# Designing a minibinder against the CRE-CLEC-178 protein

The starting design is a 73-residue minibinder that rests two helices against the CRE-CLEC-178 protein and lays a strand alongside one of the target's own. Every structure and binding outcome described here is a computational prediction, not a measurement.

Target sequence: MWIPAENVCRSMGGHLASIKDESENLFVHKLRKKSNVWIGLNKLNDTFQVYKWSDGTEADYLNWDSSQPNEPEVDCAYMAFHQEQRGTWFDYGCREMLPQFFVCELPMP

Starting binder sequence: LKYTKKEMKEIIEEMLKKVRKILKAAGMTDEDEIDEQLNDIREYLYGKIDANKDPNALFKKSDFSVKIPLKQQ

Here is the predicted structure of the unmutated complex.
Amino acid sequence: MWIPAENVCRSMGGHLASIKDESENLFVHKLRKKSNVWIGLNKLNDTFQVYKWSDGTEADYLNWDSSQPNEPEVDCAYMAFHQEQRGTWFDYGCREMLPQFFVCELPMP
Amino acid sequence: LKYTKKEMKEIIEEMLKKVRKILKAAGMTDEDEIDEQLNDIREYLYGKIDANKDPNALFKKSDFSVKIPLKQQ
């Protein structure tokens, strides 16, 4: 589930990954390997249904998969493992038990 | 607080020791998979240091990413 994953990242002084440009997307994509991973993109509890990063910053760079987002009732997102290996994102329910991996963004020491 | 590139890489290596502990505590047991991720993180951070004319401006404000498994009950 997305909220437990965000809380683990926060316990280490970070957040679920915010992806601000293609270079960061490629790095997170490299880390995900053969896993779907939670990322910090969400509109959870947002009155205006606007996606933001869990660190509170605006989501100016977007890498949705083709036809995504396509489920207006879901509020979270993951980076998918799929045959094209493009590191694209899907909208998803924040309470879903999958993905089983997540990517934290942590500050340098 | 200015660091040489060598000192930055030493700080990264100490941080990677902590990341290894985080991954093990999260339930990863395959040392080759852990090493692969640590190497991916190292390459990313070292690349940023080596490519930048003034890495001190970026080093203290940089973030890095770690893939972590969700804990199972």
């Amino acid at each position: 589930m997305w909220i437990p994953a965000e809380n683990v990242c926060r316990s280490m002084g970070g957040h679920l990954a915010s992806i601000k440009d293609e270079s960061e997307n490629l790095f997170v994509h490299k880390l995900r390997k053969k896993s779907n991973v939670w990322i910090g993109l969400n509109k959870l509890n947002d009155t205006f249904q606007v996606y933001k990063w869990s660190d509170g910053t605006e989501a100016d760079y977007l890498n949705w998969d083709s036809s995504q987002p396509n489920e207006p009732e879901v509020d979270c997102a993951y980076m998918a493992f799929h045959q094209e290996q493009r590191g694209t994102w899907f909208d998803y329910g924040c309470r879903e038990m999958l993905p089983q991996f997540f990517v934290c963004e942590l500050p340098m020491p | 607080l200015k660091y040489t590139k060598k000192e930055m890489k030493e700080i990264i290596e100490e941080m990677l020791k902590k990341v290894r502990k985080i991954l093990k505590a999260a339930g990863m047991t395959d040392e080759d998979e852990i090493d692969e991720q640590l190497n991916d993180i190292r390459e990313y951070l070292y690349g940023k240091i080596d490519a930048n004319k003034d890495p001190n401006a970026l080093f203290k404000k940089s973030d890095f990413s770690v893939k972590i498994p969700l804990k199972q009950q």

Binder Phe64, Val66, Ile68 and Leu70 form backbone hydrogen bonds with target Leu106, Cys104, Phe102 and Gln100, respectively. The binder's first helix meets target Met12, Met108 and Pro109. In its second helix, Ile41 and Tyr44 lean on target Phe27, while Asp40 and Glu43 form salt bridges with target Lys30. Each step makes one change to the binder and is compared with the baseline, the best design up to that point.

Step 1. Is the Leu70 to Lys variant predicted to lose affinity for the target? Prediction: Yes, a great deal. Leu70, on the binder's strand, lies against target Ala5, Gln100 and Phe102, whereas the lysine variant has no reliable modelled placement. A charge may be hard to accommodate on this mostly nonpolar patch. Leucine stays.

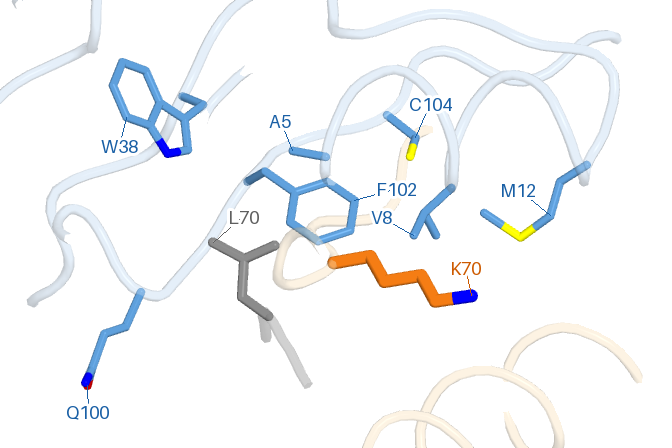
Leu70 to Lys, overlaid on the earlier pose, with the old side chain gray, the new one orange and target residues, including Ala5, Gln100 and Phe102, blue. These views use one predicted model apiece and draw its polar contacts as dashes; the text counts only contacts that most of the models share.

Step 2. Would Leu70 to Asn be expected to mature affinity? Prediction: No, it erodes affinity. Asparagine keeps the backbone bond to target Gln100, still touches target Phe102 and adds a hydrogen bond to the backbone of target Pro99. However, contact with target Ala5 goes, as does the salt bridge from binder Asp40 to target Lys33. Both polar replacements suggest a preference for a hydrophobic side chain here, and the baseline stands.

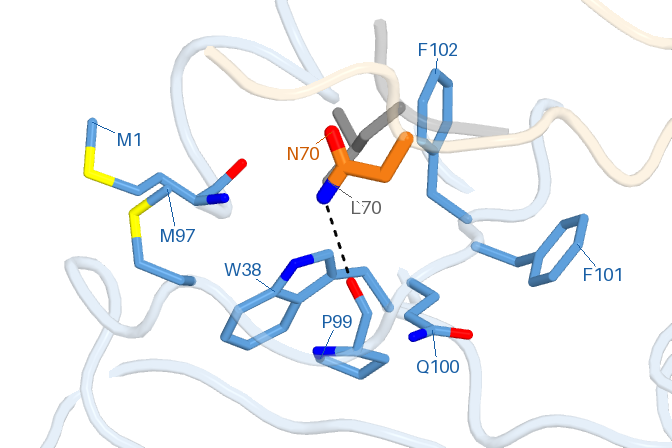
Leu70 to Asn, beside target Pro99, Gln100 and Phe102.

Step 3. In predicted binding, is Lys67 to Ile an improvement or a regression? Prediction: A regression. On the binder's strand, lysine reaches across target Leu31, Arg32, Val37, Phe101 and Val103, hydrogen bonding to target Ser35 and the backbone of Arg32. Isoleucine touches target Val28, Leu31 and Val103, but its short, branched side chain may bury too little surface to repay the lost bonds. The change is dropped.

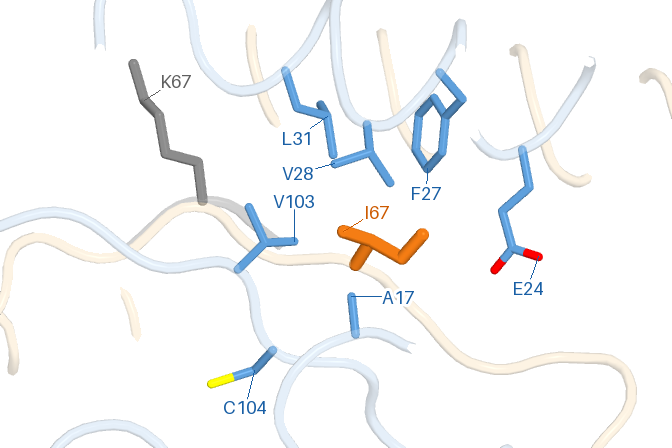
Lys67 to Ile, with the old binder overlaid on the new pose, near target Val28, Leu31 and Val103.

Step 4. Where does modelled binding of the Phe64 to Lys variant land relative to the baseline? Prediction: Far below it. Phenylalanine, in the loop before the binder's strand, covers target Leu106, Pro107 and Met108. Lysine makes only a backbone hydrogen bond, now to target Met108 instead of Leu106. Losing the nonpolar cover probably outweighs a new hydrogen bond from binder Ser65 to target Glu105. Phenylalanine remains.

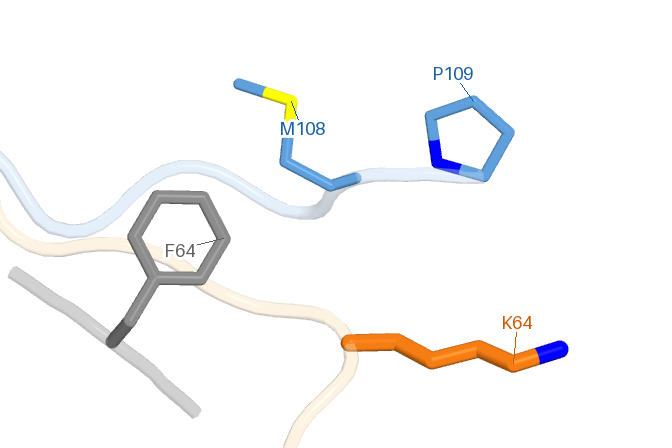
Phe64 to Lys, with the old binder overlaid on the new pose, near target Met108 and Pro109.

Step 5. Is predicted binding up, down or flat after Tyr44 to Val? Prediction: Sharply down. Tyrosine on the binder's second helix rests against target Phe27, and with valine the binder finds no dependable position. Valine is probably too short to replace the aromatic contact, and it also suits a helix less well. The baseline is unchanged.

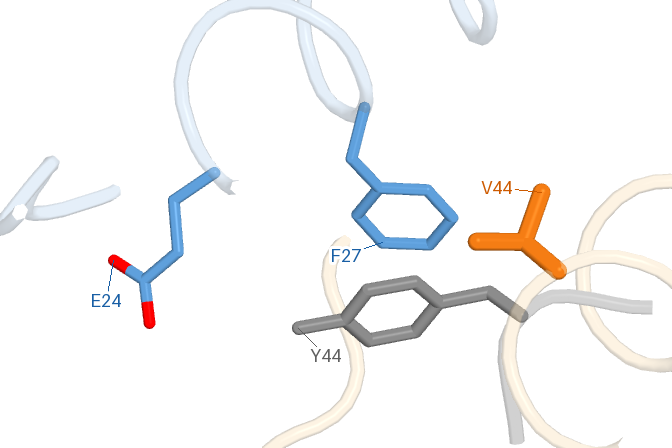
Tyr44 to Val, beside target Glu24 and Phe27.

Step 6. Is the Lys61 to Pro variant predicted to lose affinity? Prediction: No, it gains affinity. This binder loop lysine has no lasting contact with the target. Proline only grazes target Met108, but binder Ile12 now settles against that residue too. Since proline restricts backbone motion, the gain may come from a better-organized loop. Pro61 enters the baseline.

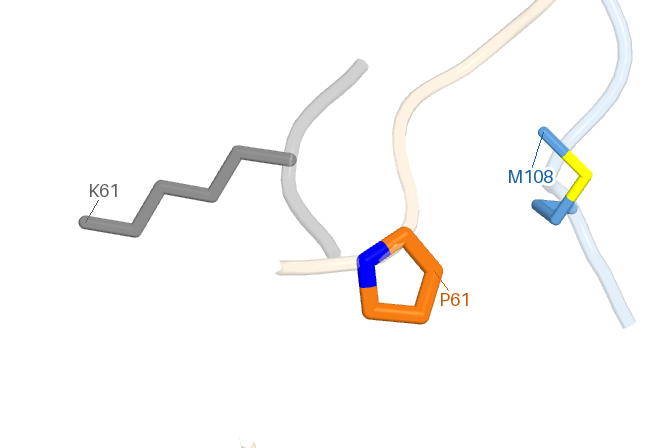
Lys61 to Pro, with the old binder overlaid on the new pose, near target Met108.

Step 7. Would Lys67 to Phe be expected to mature affinity? Prediction: Yes, affinity rises. In the current baseline, this strand lysine rests only on target Val103. Phenylalanine keeps that contact and extends to target Ala17, Glu24, Phe27, Val28 and Glu105, while binder Ser65 gains a hydrogen bond to target Glu105 and binder Val66 meets target Met108. The ring appears to fill a pocket that isoleucine cannot span, although step 3 uses a different baseline. Phe67 is carried forward.

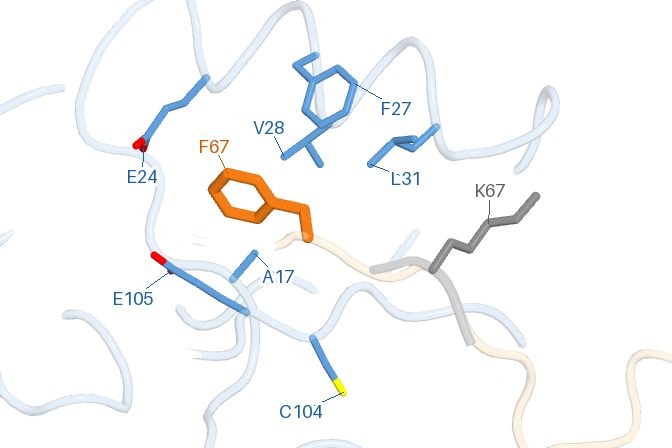
Lys67 to Phe, with the old binder overlaid on the new pose, among target Ala17, Glu24, Phe27, Val28 and Glu105.

Step 8. Where does Lys71 to Gln land in predicted binding relative to the baseline? Prediction: On par. At this binder strand position, both side chains lie along target Gln100 and Phe101, which suggests that the positive charge contributes little. Lysine is retained.

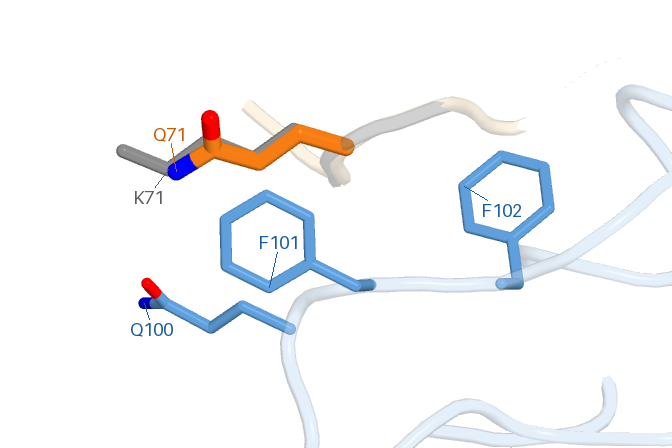
Lys71 to Gln, beside target Gln100, Phe101 and Phe102.

Step 9. In modelled binding, is Gln37 to Met an improvement or a regression? Prediction: Neither; it performs on par. Glutamine on the binder's second helix just brushes target Leu31 and Lys33, and methionine brushes only Leu31. Added hydrophobicity seems to offer little where contact is so light, and the change is not kept.

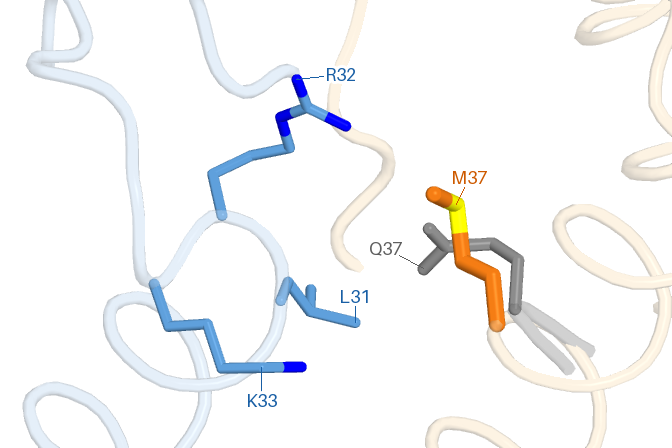
Gln37 to Met, near target Leu31, Arg32 and Lys33.

Step 10. Is computed binding up, down or flat after Phe67 to Met? Prediction: Flat. From the binder's strand, methionine reaches the same target residues as the ring: Ala17, Glu24, Phe27, Val28, Val103 and Glu105. This suggests that the pocket calls for nonpolar bulk with enough reach, whether aromatic or not. Phenylalanine stays.

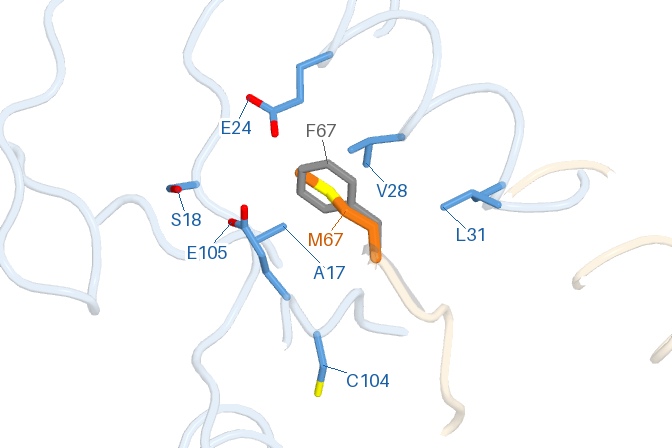
Phe67 to Met, among target Ala17, Glu24, Val28 and Glu105.

Step 11. Is the Ile12 to Met variant expected to lose affinity? Prediction: No, affinity is preserved. Either side chain on the binder's first helix sits against target Met108, so one hydrophobic residue seems to stand in for the other. Binder Leu45 also gains contact with target Met108, without evident benefit. The baseline keeps isoleucine.

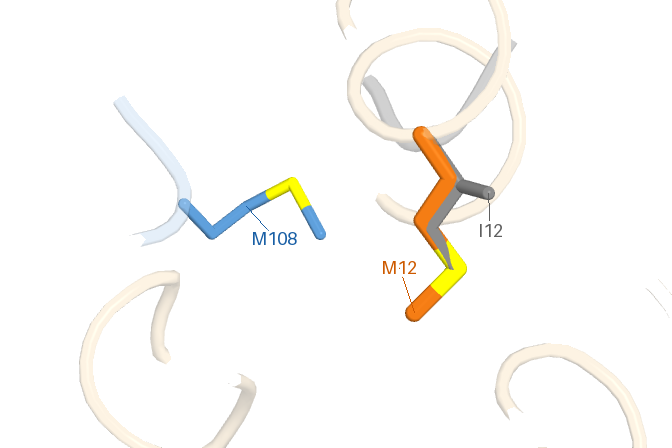
Binder Ile12 to Met, beside target Met108.

Step 12. Would Lys18 to Gln be predicted to mature affinity? Prediction: No, affinity stays flat. Neither residue at this position in the binder's first helix holds a steady contact with the target, which probably explains why removing the charge matters so little. The change is set aside.

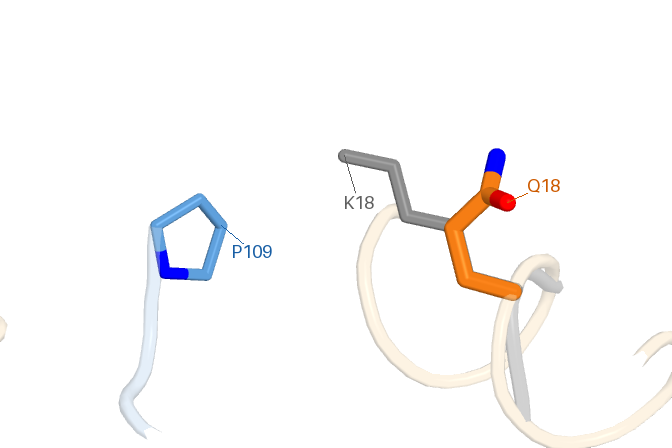
Lys18 to Gln, shown with target Pro109.

Step 13. In predicted binding, is Ile41 to Leu an improvement or a regression? Prediction: Neither; it matches the baseline. Both residues press on target Phe27 from the binder's second helix, and binder Val66 picks up contact with target Leu106. The site appears to accept either branching pattern in a nonpolar side chain of this size. Isoleucine remains.

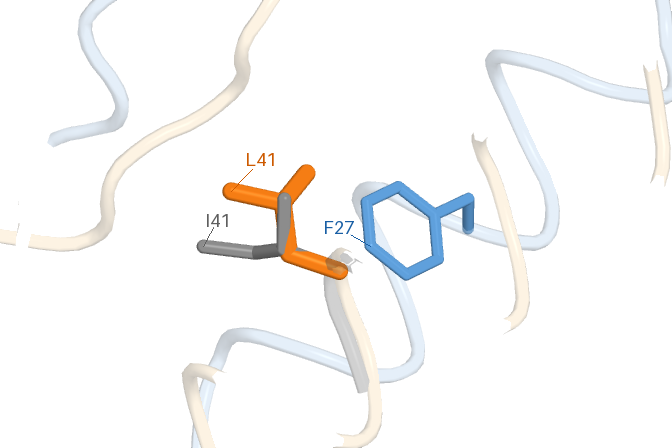
Ile41 to Leu, beside target Phe27.

Step 14. Where does the Phe64 to Asn variant land in computed binding? Prediction: Far below the baseline. The binder loop trades the ring's contact with target Met108 for a backbone hydrogen bond to it. Although the first helix gains contacts elsewhere, binder Met15 leaves target Met108, binder Ile41 leaves target Phe27, and binder Asp40 loses its salt bridge with target Lys30. As with lysine, a polar residue here may disturb how the binder sits. The change is discarded.

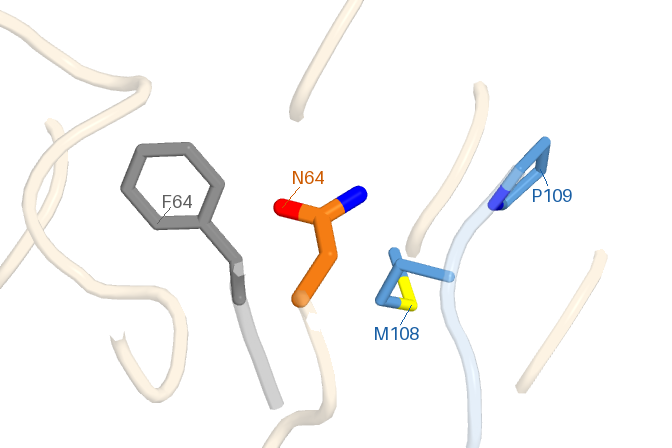
Phe64 to Asn, near target Met108 and Pro109.

Step 15. Is predicted binding up, down or flat after Pro69 to Ala? Prediction: Up. Both residues touch target Leu31 from the binder's strand. Binder Gln37 now rests on target Leu31 as well, while binder Phe64 and Leu70 ease away from target Met108 and Met12, respectively. These contacts do not clearly explain the gain, but removing proline may let the backbone form a more regular strand. Ala69 joins the baseline.

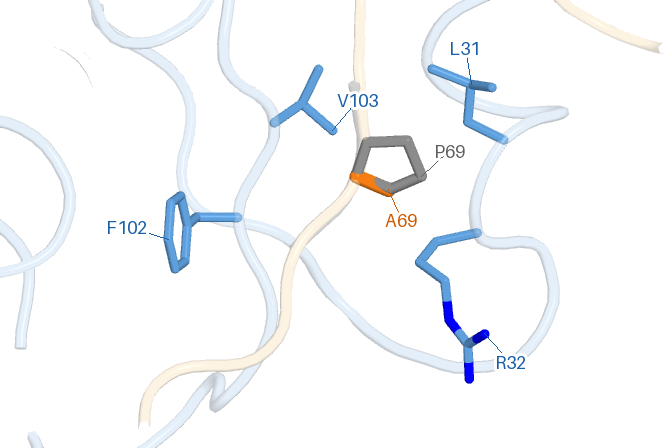
Pro69 to Ala, near target Leu31, Arg32, Phe102 and Val103.

Step 16. Is the Phe64 to Leu variant predicted to lose affinity? Prediction: No, affinity holds. In this baseline the loop phenylalanine only skims target Met108, and leucine does the same. Set beside lysine and asparagine, this suggests that hydrophobic character matters more than the ring, perhaps partly by supporting the binder's own fold. Phenylalanine is retained.

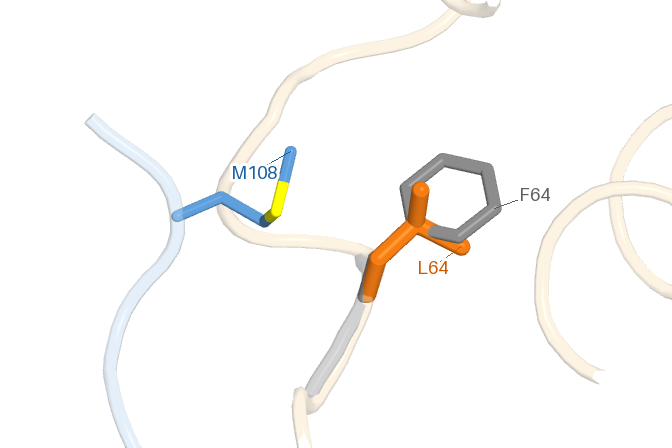
Phe64 to Leu, beside target Met108.

Step 17. Would Ala69 to Ser be expected to mature affinity? Prediction: No, affinity stays level. Serine keeps alanine's contact with target Leu31, and neighboring binder Ile68 adds contacts with target Met12 and Cys104. That both small residues fare alike fits the idea that the strand benefits from losing proline. Alanine stays.

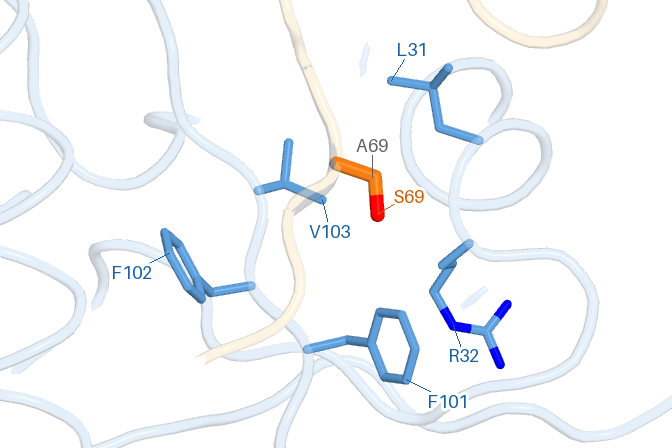
Ala69 to Ser, near target Leu31, Arg32 and Val103.

Step 18. In modelled binding, is Ile68 to Glu an improvement or a regression? Prediction: A regression. Both residues on the binder's strand pair with the backbone of target Cys104 and lie against target Leu106, so the contacts alone do not explain the loss. A plausible cause is the cost of stripping water from a charged group in nonpolar surroundings. Isoleucine is kept.

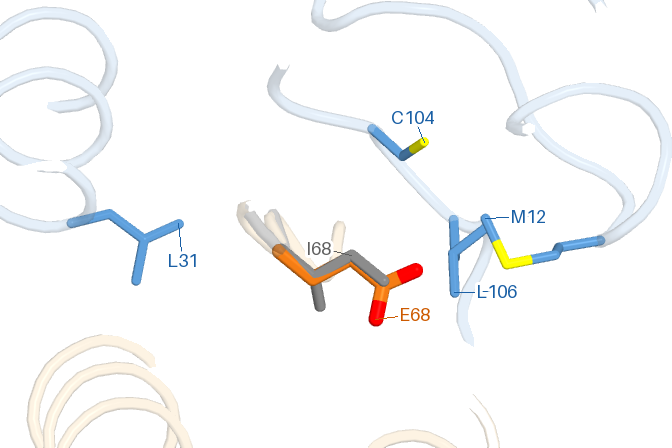
Ile68 to Glu, among target Met12, Leu31, Cys104 and Leu106.

Step 19. With binder Ala69 now in place, where does Lys71 to Gln land in predicted binding? Prediction: On par with the baseline. Glutamine again preserves the strand's contacts with target Gln100 and Phe101, and binder Phe64 regains contact with target Met108. The charge still appears dispensable, and the baseline stands.

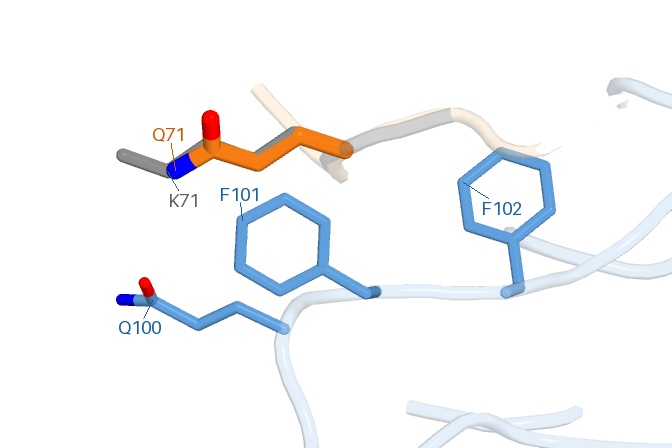
Lys71 to Gln, shown with target Gln100, Phe101 and Phe102.

The best design overall carries Lys61 to Pro, Lys67 to Phe and Pro69 to Ala. Its predicted binding is far better than that of the starting design, and its interface is modelled with confidence.

Final binder sequence: LKYTKKEMKEIIEEMLKKVRKILKAAGMTDEDEIDEQLNDIREYLYGKIDANKDPNALFKPSDFSVFIALKQQ

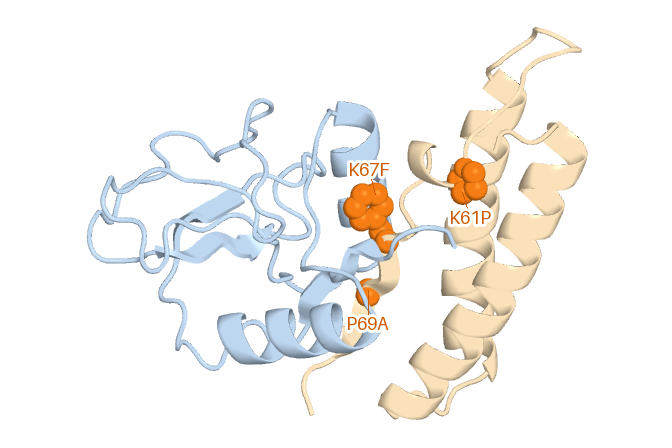
The whole final complex, with the target pale blue, the binder pale orange and the changed binder side chains Pro61, Phe67 and Ala69 as orange spheres.

Against this target, the predictions favor a binder strand that pairs with the target's backbone from Gln100 to Leu106. In the final model, binder Val66, Ile68, Leu70 and Gln72 bond to target Leu106, Cys104, Phe102 and Gln100, respectively, a pairing shifted by two residues from the start. Along that strand, the favored side chains are phenylalanine or methionine at 67, reaching toward target Ala17, Phe27 and Val28, hydrophobic residues at 68 and 70, and alanine or serine at 69. In the binder loop near target Met108, the predictions favor proline at 61 and phenylalanine or leucine at 64.

On the binder's second helix, they favor covering target Phe27 with tyrosine at 44 and isoleucine or leucine at 41. Binder Asp40 and Glu43 form salt bridges with target Lys30, though no step isolates their contribution, and binder positions 12, 18, 37 and 71 tolerate the replacements tried. The binder changes to avoid, according to the predictions, are charged or polar residues at 64, 68 and 70, short branched ones such as valine at 44 or isoleucine at 67, and a return to proline at 69.